The target is a BTB domain-containing protein from Haemaphysalis longicornis.

Target sequence: MFEHEMKEKVQGRVKITDFSFGVFRQVIEFIYTGRAPKLNQMADKVLVAAEKYDLGRLKAMCEDVLCKKLSVGTAAEMLVLADMHNADQLKANTLRFIRANAAGVTETDGWKMVETENAHLVSEAFRALVVDSVAAGK

Starting minibinder: QEEPLSIEEMEEFFEKFSSAFEFAASFKKQKDISSDEELREYFREQFGDKPFELLDEVEEQYEEEEFFNQ

Backbone model:
Amino acid sequence: MFEHEMKEKVQGRVKITDFSFGVFRQVIEFIYTGRAPKLNQMADKVLVAAEKYDLGRLKAMCEDVLCKKLSVGTAAEMLVLADMHNADQLKANTLRFIRANAAGVTETDGWKMVETENAHLVSEAFRALVVDSVAAGK
Amino acid sequence: QEEPLSIEEMEEFFEKFSSAFEFAASFKKQKDISSDEELREYFREQFGDKPFELLDEVEEQYEEEEFFNQ
């Protein structure tokens, strides 16, 4: 039984449980060349690997890609992702986006999920919104 | 038609590579800043170009599984 399933176990376990082959490819390519060509398609998954392996430059590259994908519909999920993986640049940009678009973002299902499952992020976003009263005086 | 990687070769490769990543991450936590360049030199010293070559071979042989799952 174990031998019969070893091929599927190895491929599934290595590729599914930790990281997919595509994610490992981006990480290895970054280490050897400084580039990650498929990052636009994979930044959220590569971010996890970059945090796990403490690859600060790759992590920043992932955060840059993800920041460009911020929208009213993605902001709540992006805040959770950034907090979970200590992506400080992404988190700061997401909070700034939420401050500028608060009415829209707080109406999304994703934000309601944050309110129920990530309450500490509500507090952080609230502080960002409060600072907005000072910034709005600009 | 390249020789496909055996299951044992793939398992050994990922185990060694994951261990090298975990070692490098521990080292960077202790030292901080220039570790990306030290990591690259460590990997070249330990593995040469083999990881890059093996990943190309795996990508050619097994990329269809990811596509099929869509």
């Amino acid at each position: 039984m174990f031998e019969h399933e070893m091929k599927e176990k190895v491929q599934g376990r290595v590729k599914i449980t930790d990281f997919s082959f595509g994610v490992f490819r981006q990480v290895i390519e970054f280490i050897y060349t400084g580039r990650a060509p498929k990052l636009n398609q994979m930044a959220d998954k590569v971010l996890v690997a970059a945090e796990k392996y403490d690859l600060g430059r790759l992590k920043a590259m992932c955060e840059d890609v993800l920041c460009k994908k911020l929208s009213v519909g993605t902001a709540a999920e992006m805040l959770v992702l950034a907090d979970m993986h200590n992506a400080d640049q992404l988190k700061a940009n997401t909070l700034r986006f939420i401050r500028a678009n608060a009415a829209g973002v707080t109406e999304t299902d994703g934000w309601k999920m944050v309110e129920t499952e990530n309450a500490h992020l509500v507090s952080e976003a609230f502080r960002a919104l409060v600072v907005d009263s000072v910034a709005a005086g600009k | 038609q390249e020789e496909p990687l055996s299951i044992e070769e793939m398992e050994e490769f990922f185990e060694k590579f994951s261990s090298a990543f975990e070692f490098a991450a521990s080292f960077k936590k202790q030292k901080d800043i220039s570790s990306d360049e030290e990591l690259r030199e460590y990997f070249r010293e330990q593995f040469g170009d083999k990881p890059f070559e093996l990943l190309d071979e795996v990508e050619e042989q097994y990329e269809e599984e990811e596509f099929f799952n869509q």

All structures here are computed, so every effect on binding is a prediction rather than a measurement.

Is E to K at binder position 64, a helix 3 site with no steady target contact, a downgrade from the starting design?

No, it is a predicted upgrade and is kept. K64 makes no steady contact either, but the binder shifts, bringing its F14 against target I16 and its F52 against target Y32. The benefit seems indirect.

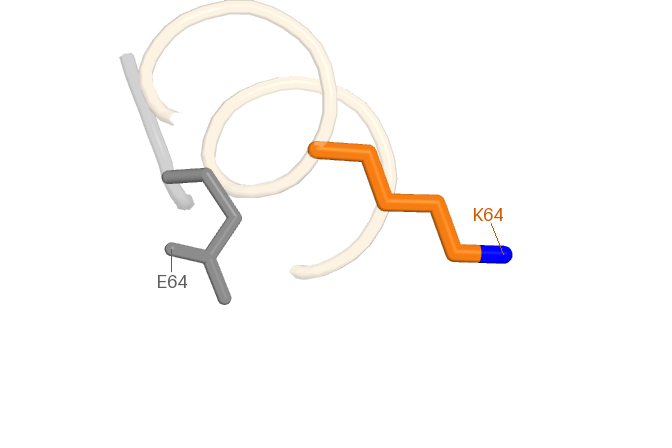
E to K at position 64, with no target residue near enough to draw; close-ups show old side chains gray, new ones orange and target residues blue. Throughout, dashed lines are the polar contacts of just the one model drawn; some don't hold up in repeat predictions, and the text doesn't count them.

What does F to L at position 47, which only grazes target Y32, do to affinity?

It lowers predicted affinity, and the candidate finds no reliable pose. The ring may help support binder helix 2, since its slight target contact explains little.

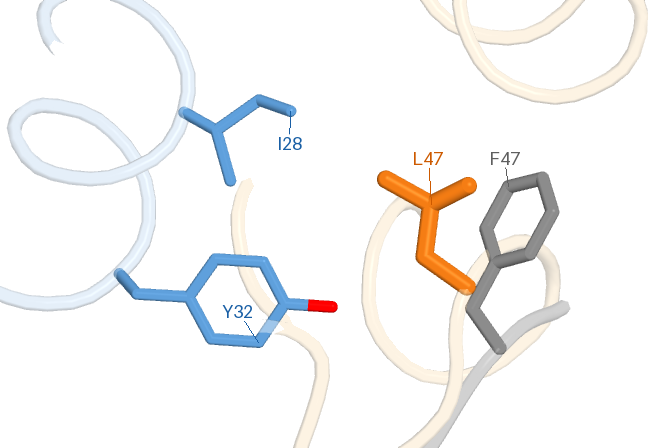
F to L at position 47, with target I28 and Y32.

Could E to D at position 15, D to Y at 49 and V to L at 58 boost binding? Binder E15 brushes target V14 and I16, D49 brushes target Y32, and V58 rests on target F21.

No, predicted binding falls. L58 still meets target F21, but D15 and Y49 hold no steady contact. The pose moves and binder E22 loses its salt bridge to target K52. No substitution can be blamed alone.

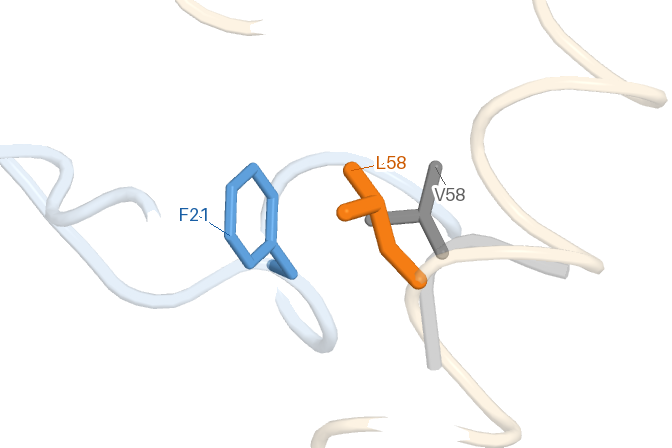
V to L at position 58, with target F21.

Is D to T at position 56, which forms a salt bridge with target R25, a step down from the best design so far?

Yes, a predicted step down. T56 has no steady contact, and binder L55 loses its backbone hydrogen bond to R25. A short, neutral threonine probably cannot hold that arginine as the acid does.

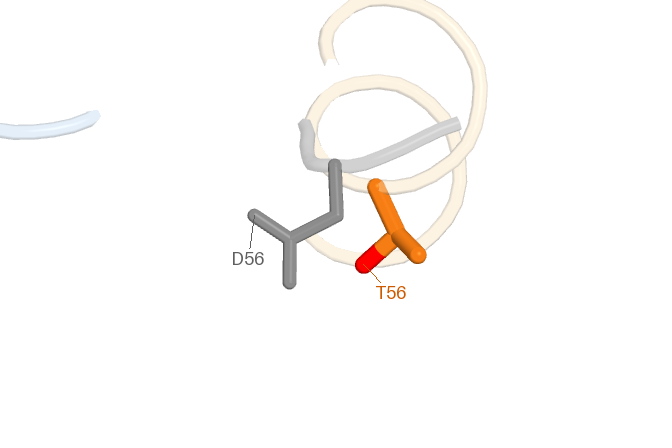
D to T at position 56, with no target residue near enough to draw.

How does affinity respond to F to L at position 14, in helix 1 against target I16, F21 and I28?

Predicted affinity is about unchanged, so F14 stays. L14 lies against target T17 and F21, suggesting that a smaller hydrophobic side chain can also serve here.

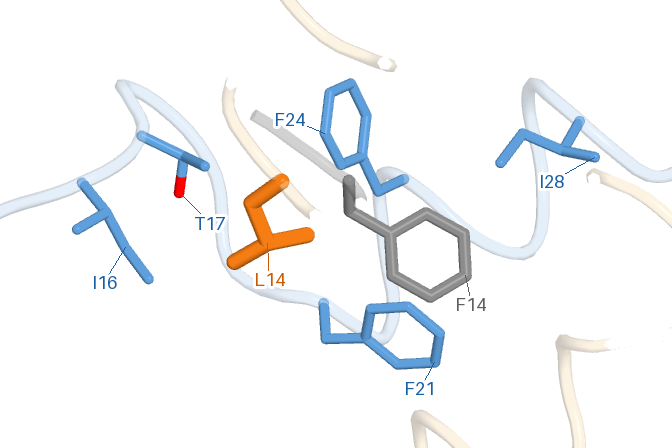
F to L at position 14, with target I16, T17, F21, F24 and I28.

Might D to Y at position 36, P to W at 51 and V to L at 58 strengthen binding? Binder D36 touches target F30 and pairs with R57, P51 sits on target Y32, and V58 on target F21.

No, predicted binding drops sharply, with no dependable pose. Losing the charge pair or crowding Y32 with tryptophan could each contribute.

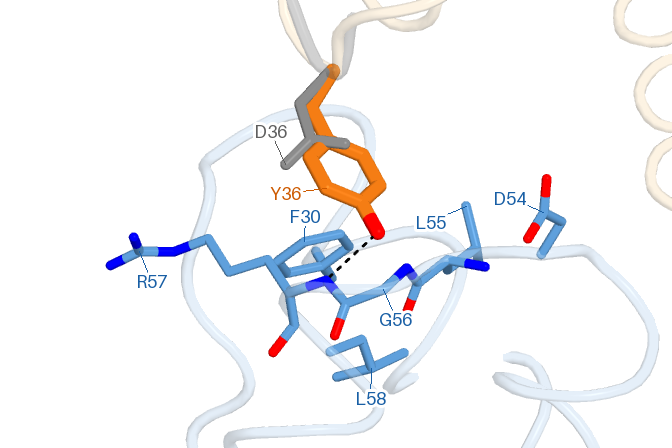
D to Y at position 36, with target residues including F30 and R57.

Do S to W at position 18, F to Y at 21, R to M at 44 and G to W at 48 make a downgrade? Binder S18 touches target V14 and hydrogen-bonds to Y53, while binder F21 meets target V27, I31 and Y53. Binder R44 lies on target Y32, which also hydrogen-bonds to the G48 backbone.

Yes, a large predicted downgrade, and the candidate cannot be placed with confidence. Tryptophans may be too bulky for two sites that held tiny residues, though neither is tested alone.

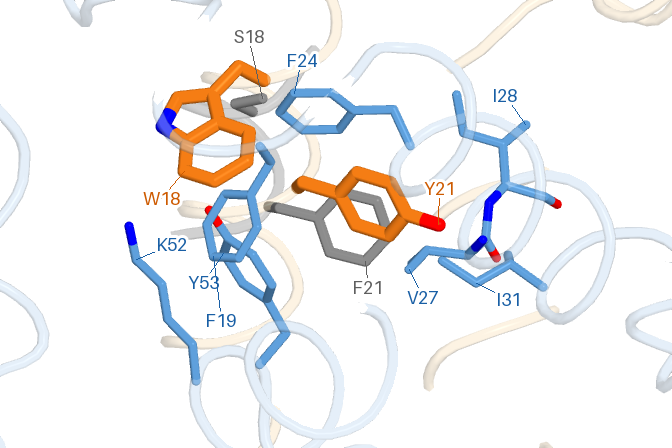
F to Y at position 21 and S to W at 18, with target residues including V27, I31 and Y53.

What happens to affinity with E to L at position 11, F to Y at 21 and L to V at 39? Binder E11 touches target I16, and binder F21 and L39 both press on target I31.

Predicted affinity falls steeply and the pose is uncertain. A hydroxyl on a hydrophobic patch and a shorter side chain beside it are plausible, unproven causes.

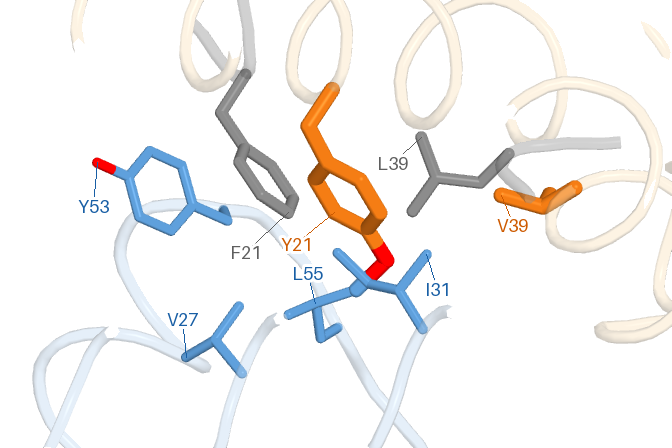
F to Y at position 21 and L to V at 39, with target V27, I31, Y53 and L55.

Could I to P at position 7, F to L at 21 and E to Y at 65 boost binding? Of these, only binder F21 has steady contacts, with target V27, I31 and Y53.

Yes, predicted binding improves, and all three carry forward. L21 nestles against target F24, V27 and Y53, while binder F17 reaches target I31. Leucine may fit better, but P7 and Y65 could contribute despite lacking steady contacts.

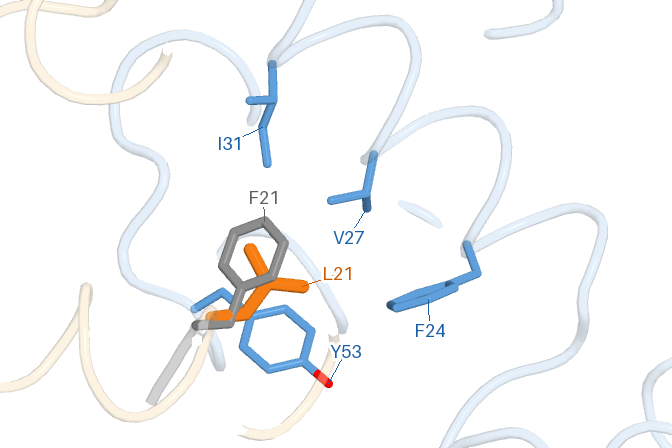
F to L at position 21, with target F24, V27, I31 and Y53.

Are E to K at position 11, K to S at 29, L to F at 39 and F to K at 52 a setback? Binder E11 touches target K15, K29 has no steady partner, L39 meets target I31, and F52 covers target E29, Y32 and T33.

Yes, a large predicted setback. In a shifted pose, binder K11 meets target I16 and F39 adds target L55. Binder K52 keeps only Y32 and approaches target R25, so charge repulsion may be part of the cost.

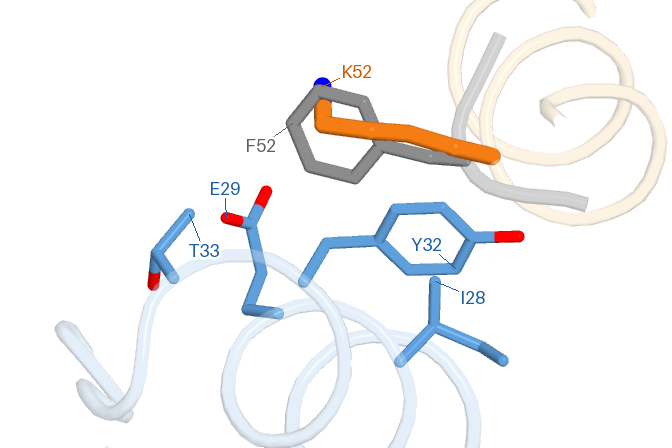
F to K at position 52, with target I28, E29, Y32 and T33.

Where does affinity go with E to Q at position 11, L to F at 21, E to Q at 22 and K to Q at 29? Binder E11 touches target K15, L21 meets target F24, V27 and Y53, E22 pairs with target K52, and K29 has no steady contact.

Predicted affinity goes down. Neutral Q22 loses the salt bridge and Q11 merely skims target I16. The restored ring at 21 touches target I31, which binder F17 loses. Either charge or packing could be responsible.

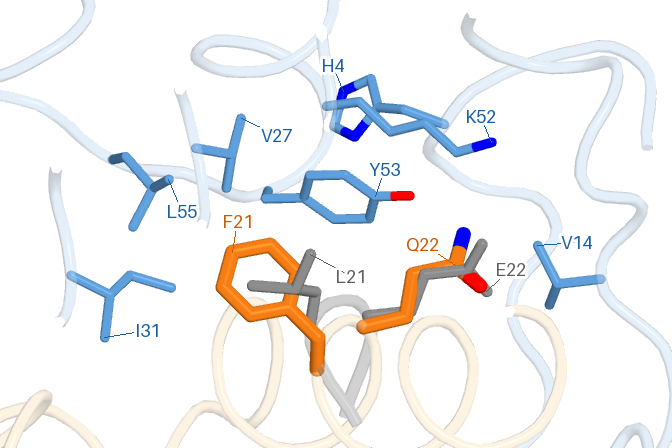
L to F at position 21 and E to Q at 22, with target residues including V27, I31, K52 and Y53.

Might E to Y at position 15, A to H at 25, D to K at 36 and D to E at 49 tighten binding? Binder E15 and D49 graze target I16 and Y32 respectively, A25 sits on target Y53, and D36 pairs with target R57.

No, predicted binding is far weaker, with no trustworthy pose. Lysine could repel R57, and histidine may not fit where alanine does.

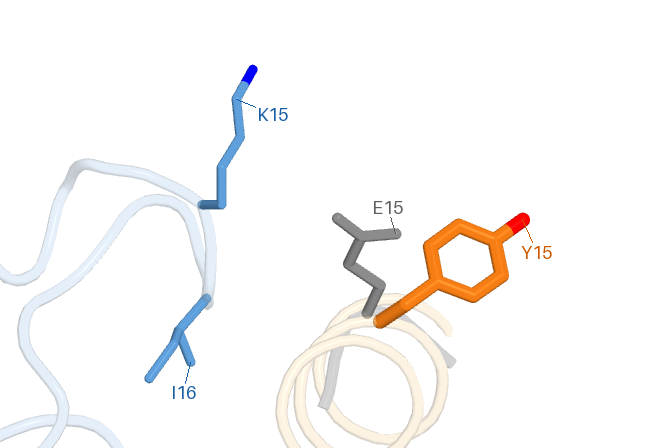
E to Y at position 15, laid onto the earlier pose, with target K15 and I16.

Is F to T at position 47, in light contact with target Y32, a downgrade?

Yes, a large predicted one, again without a reliable pose. With leucine also faring poorly, the ring seems to matter beyond its direct contact.

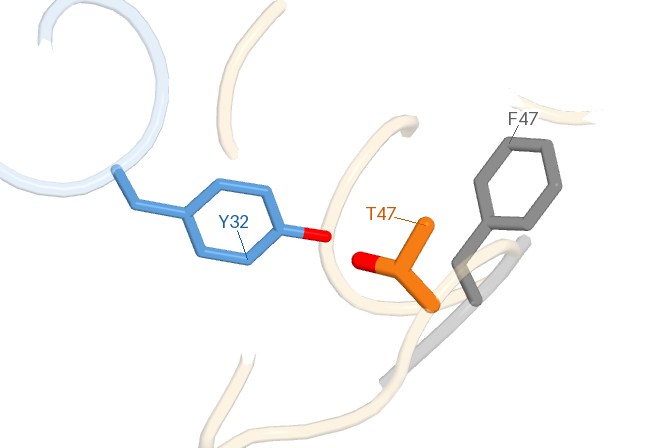
F to T at position 47, laid onto the earlier pose, with target Y32.

What does E to D at position 66, a strand residue with no steady target contact, do to affinity?

Predicted affinity stays about level, and E66 remains. D66 keeps the charge and is similarly unengaged, probably leaving little to change.

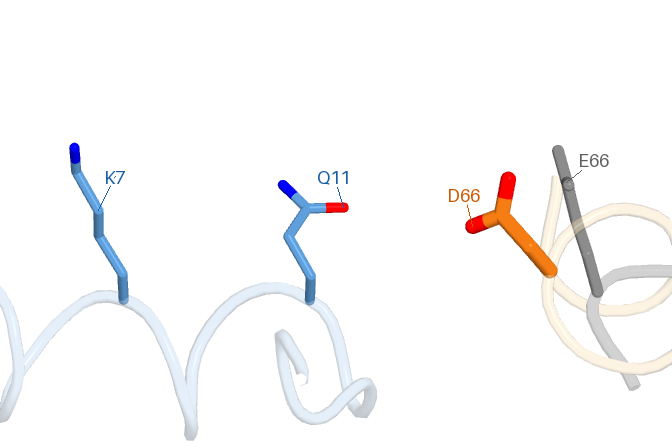
E to D at position 66, with target K7 and Q11.

Could L to K at position 55, which lies against target F21, R25, I28 and E29, boost binding?

No, predicted binding weakens. The pose shifts and K55 only brushes R25. A positive charge likely suits neither the hydrophobic patch nor the neighboring arginine.

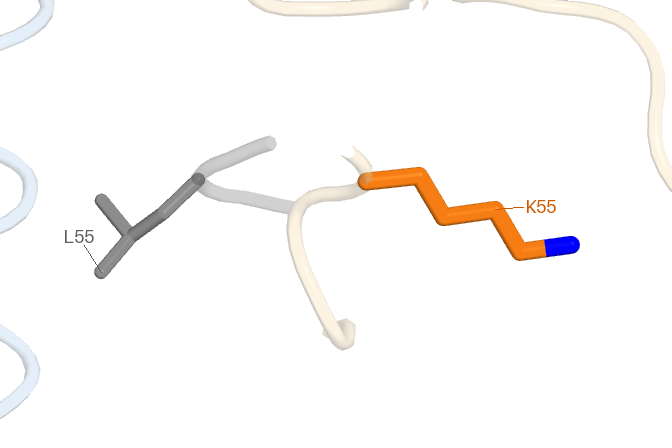
L to K at position 55, with no target residue near enough to draw.

Is F to Y at position 52, covering target E29, Y32 and T33, a downgrade?

No, it is a predicted upgrade and becomes the best design so far. Y52 keeps the same partners, but the binder shifts: its F67 and F68 reach target I16, and F68 also meets target F21. These new contacts may outweigh a few lost elsewhere.

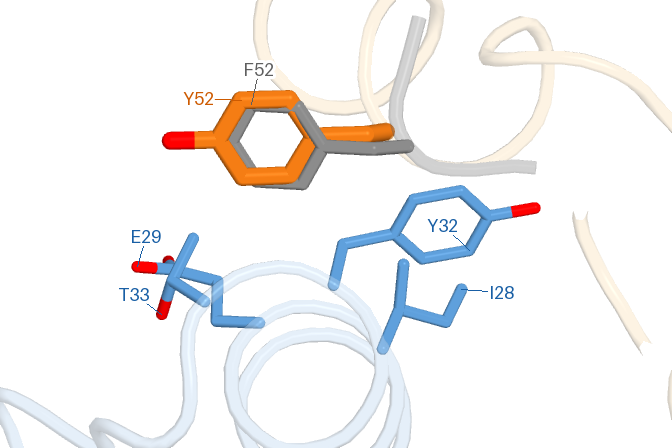
F to Y at position 52, with target I28, E29, Y32 and T33.

How is affinity affected by E to D at position 22, Y to F at 52, L to I at 54 and N to T at 69? Binder E22 pairs with target K52, binder Y52 covers target E29, Y32 and T33, and L54 and N69 lack steady contacts.

Predicted affinity rises, and all four are kept. As the pose moves, T69 settles on target D18 and F19, F52 trades target T33 for I28, and binder P7, M10 and E11 gather on target V14. This wider grip may offset the salt bridges lost at binder positions 22 and 56, though the credit cannot be divided.

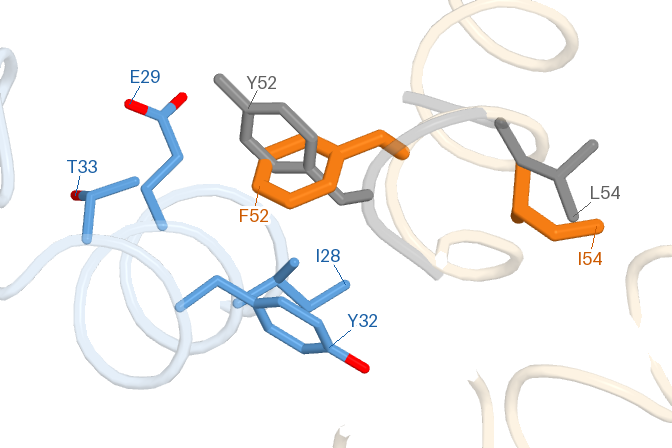
Y to F at position 52 and L to I at 54, with target I28, E29, Y32 and T33.

Could S to I at position 18, which touches target T17, boost binding?

No, predicted binding drops sharply. I18 meets target F24 instead, and binder E11 and K64 lose hydrogen bonds to the backbone of target K15 and Q11. The bulkier side chain probably displaces this stretch of the target.

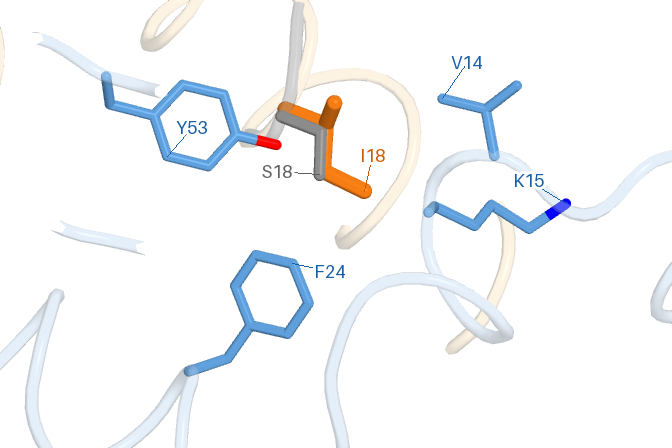
S to I at position 18, with target V14, K15, F24 and Y53.

Which design comes out best?

It is the candidate that introduces T69. Predicted to bind far better than the start, it differs by P7, L21, D22, I54, K64, Y65 and T69.

Final sequence: QEEPLSPEEMEEFFEKFSSALDFAASFKKQKDISSDEELREYFREQFGDKPFEILDEVEEQYEKYEFFTQ

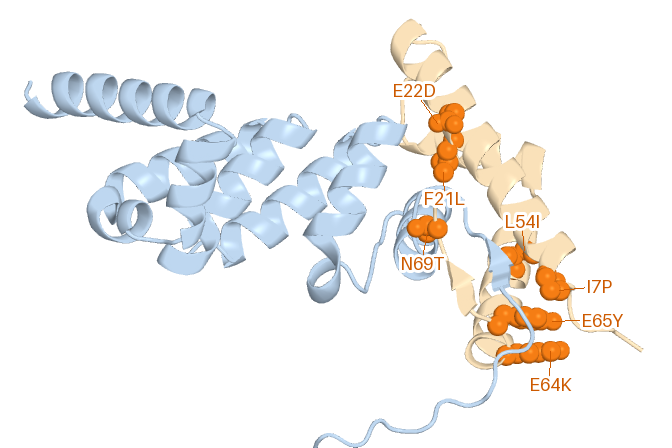
The final complex, target pale blue and binder pale orange, with side chains changed from the start as orange spheres.

What does this target want from a binder?

The predictions favor hydrophobic side chains at binder positions 14, 17, 21, 39 and 55, covering target F21, F24, V27, I28 and I31. Target Y32 is surrounded by binder F43, P51 and an aromatic residue at 52, with a backbone hydrogen bond from G48. The binder's tail, at 66 and 68, pairs backbone to backbone with target G12, V14 and I16.

The models also favor phenylalanine at binder position 47 and a small residue at 18. An acid at 36 complements target R57, though it is never changed alone, and one at 56 helps while it pairs with target R25. They argue against lysine at 55 and, less certainly, lysine at 52, tyrosine at 21 and bulky residues at 25, 48 and 51.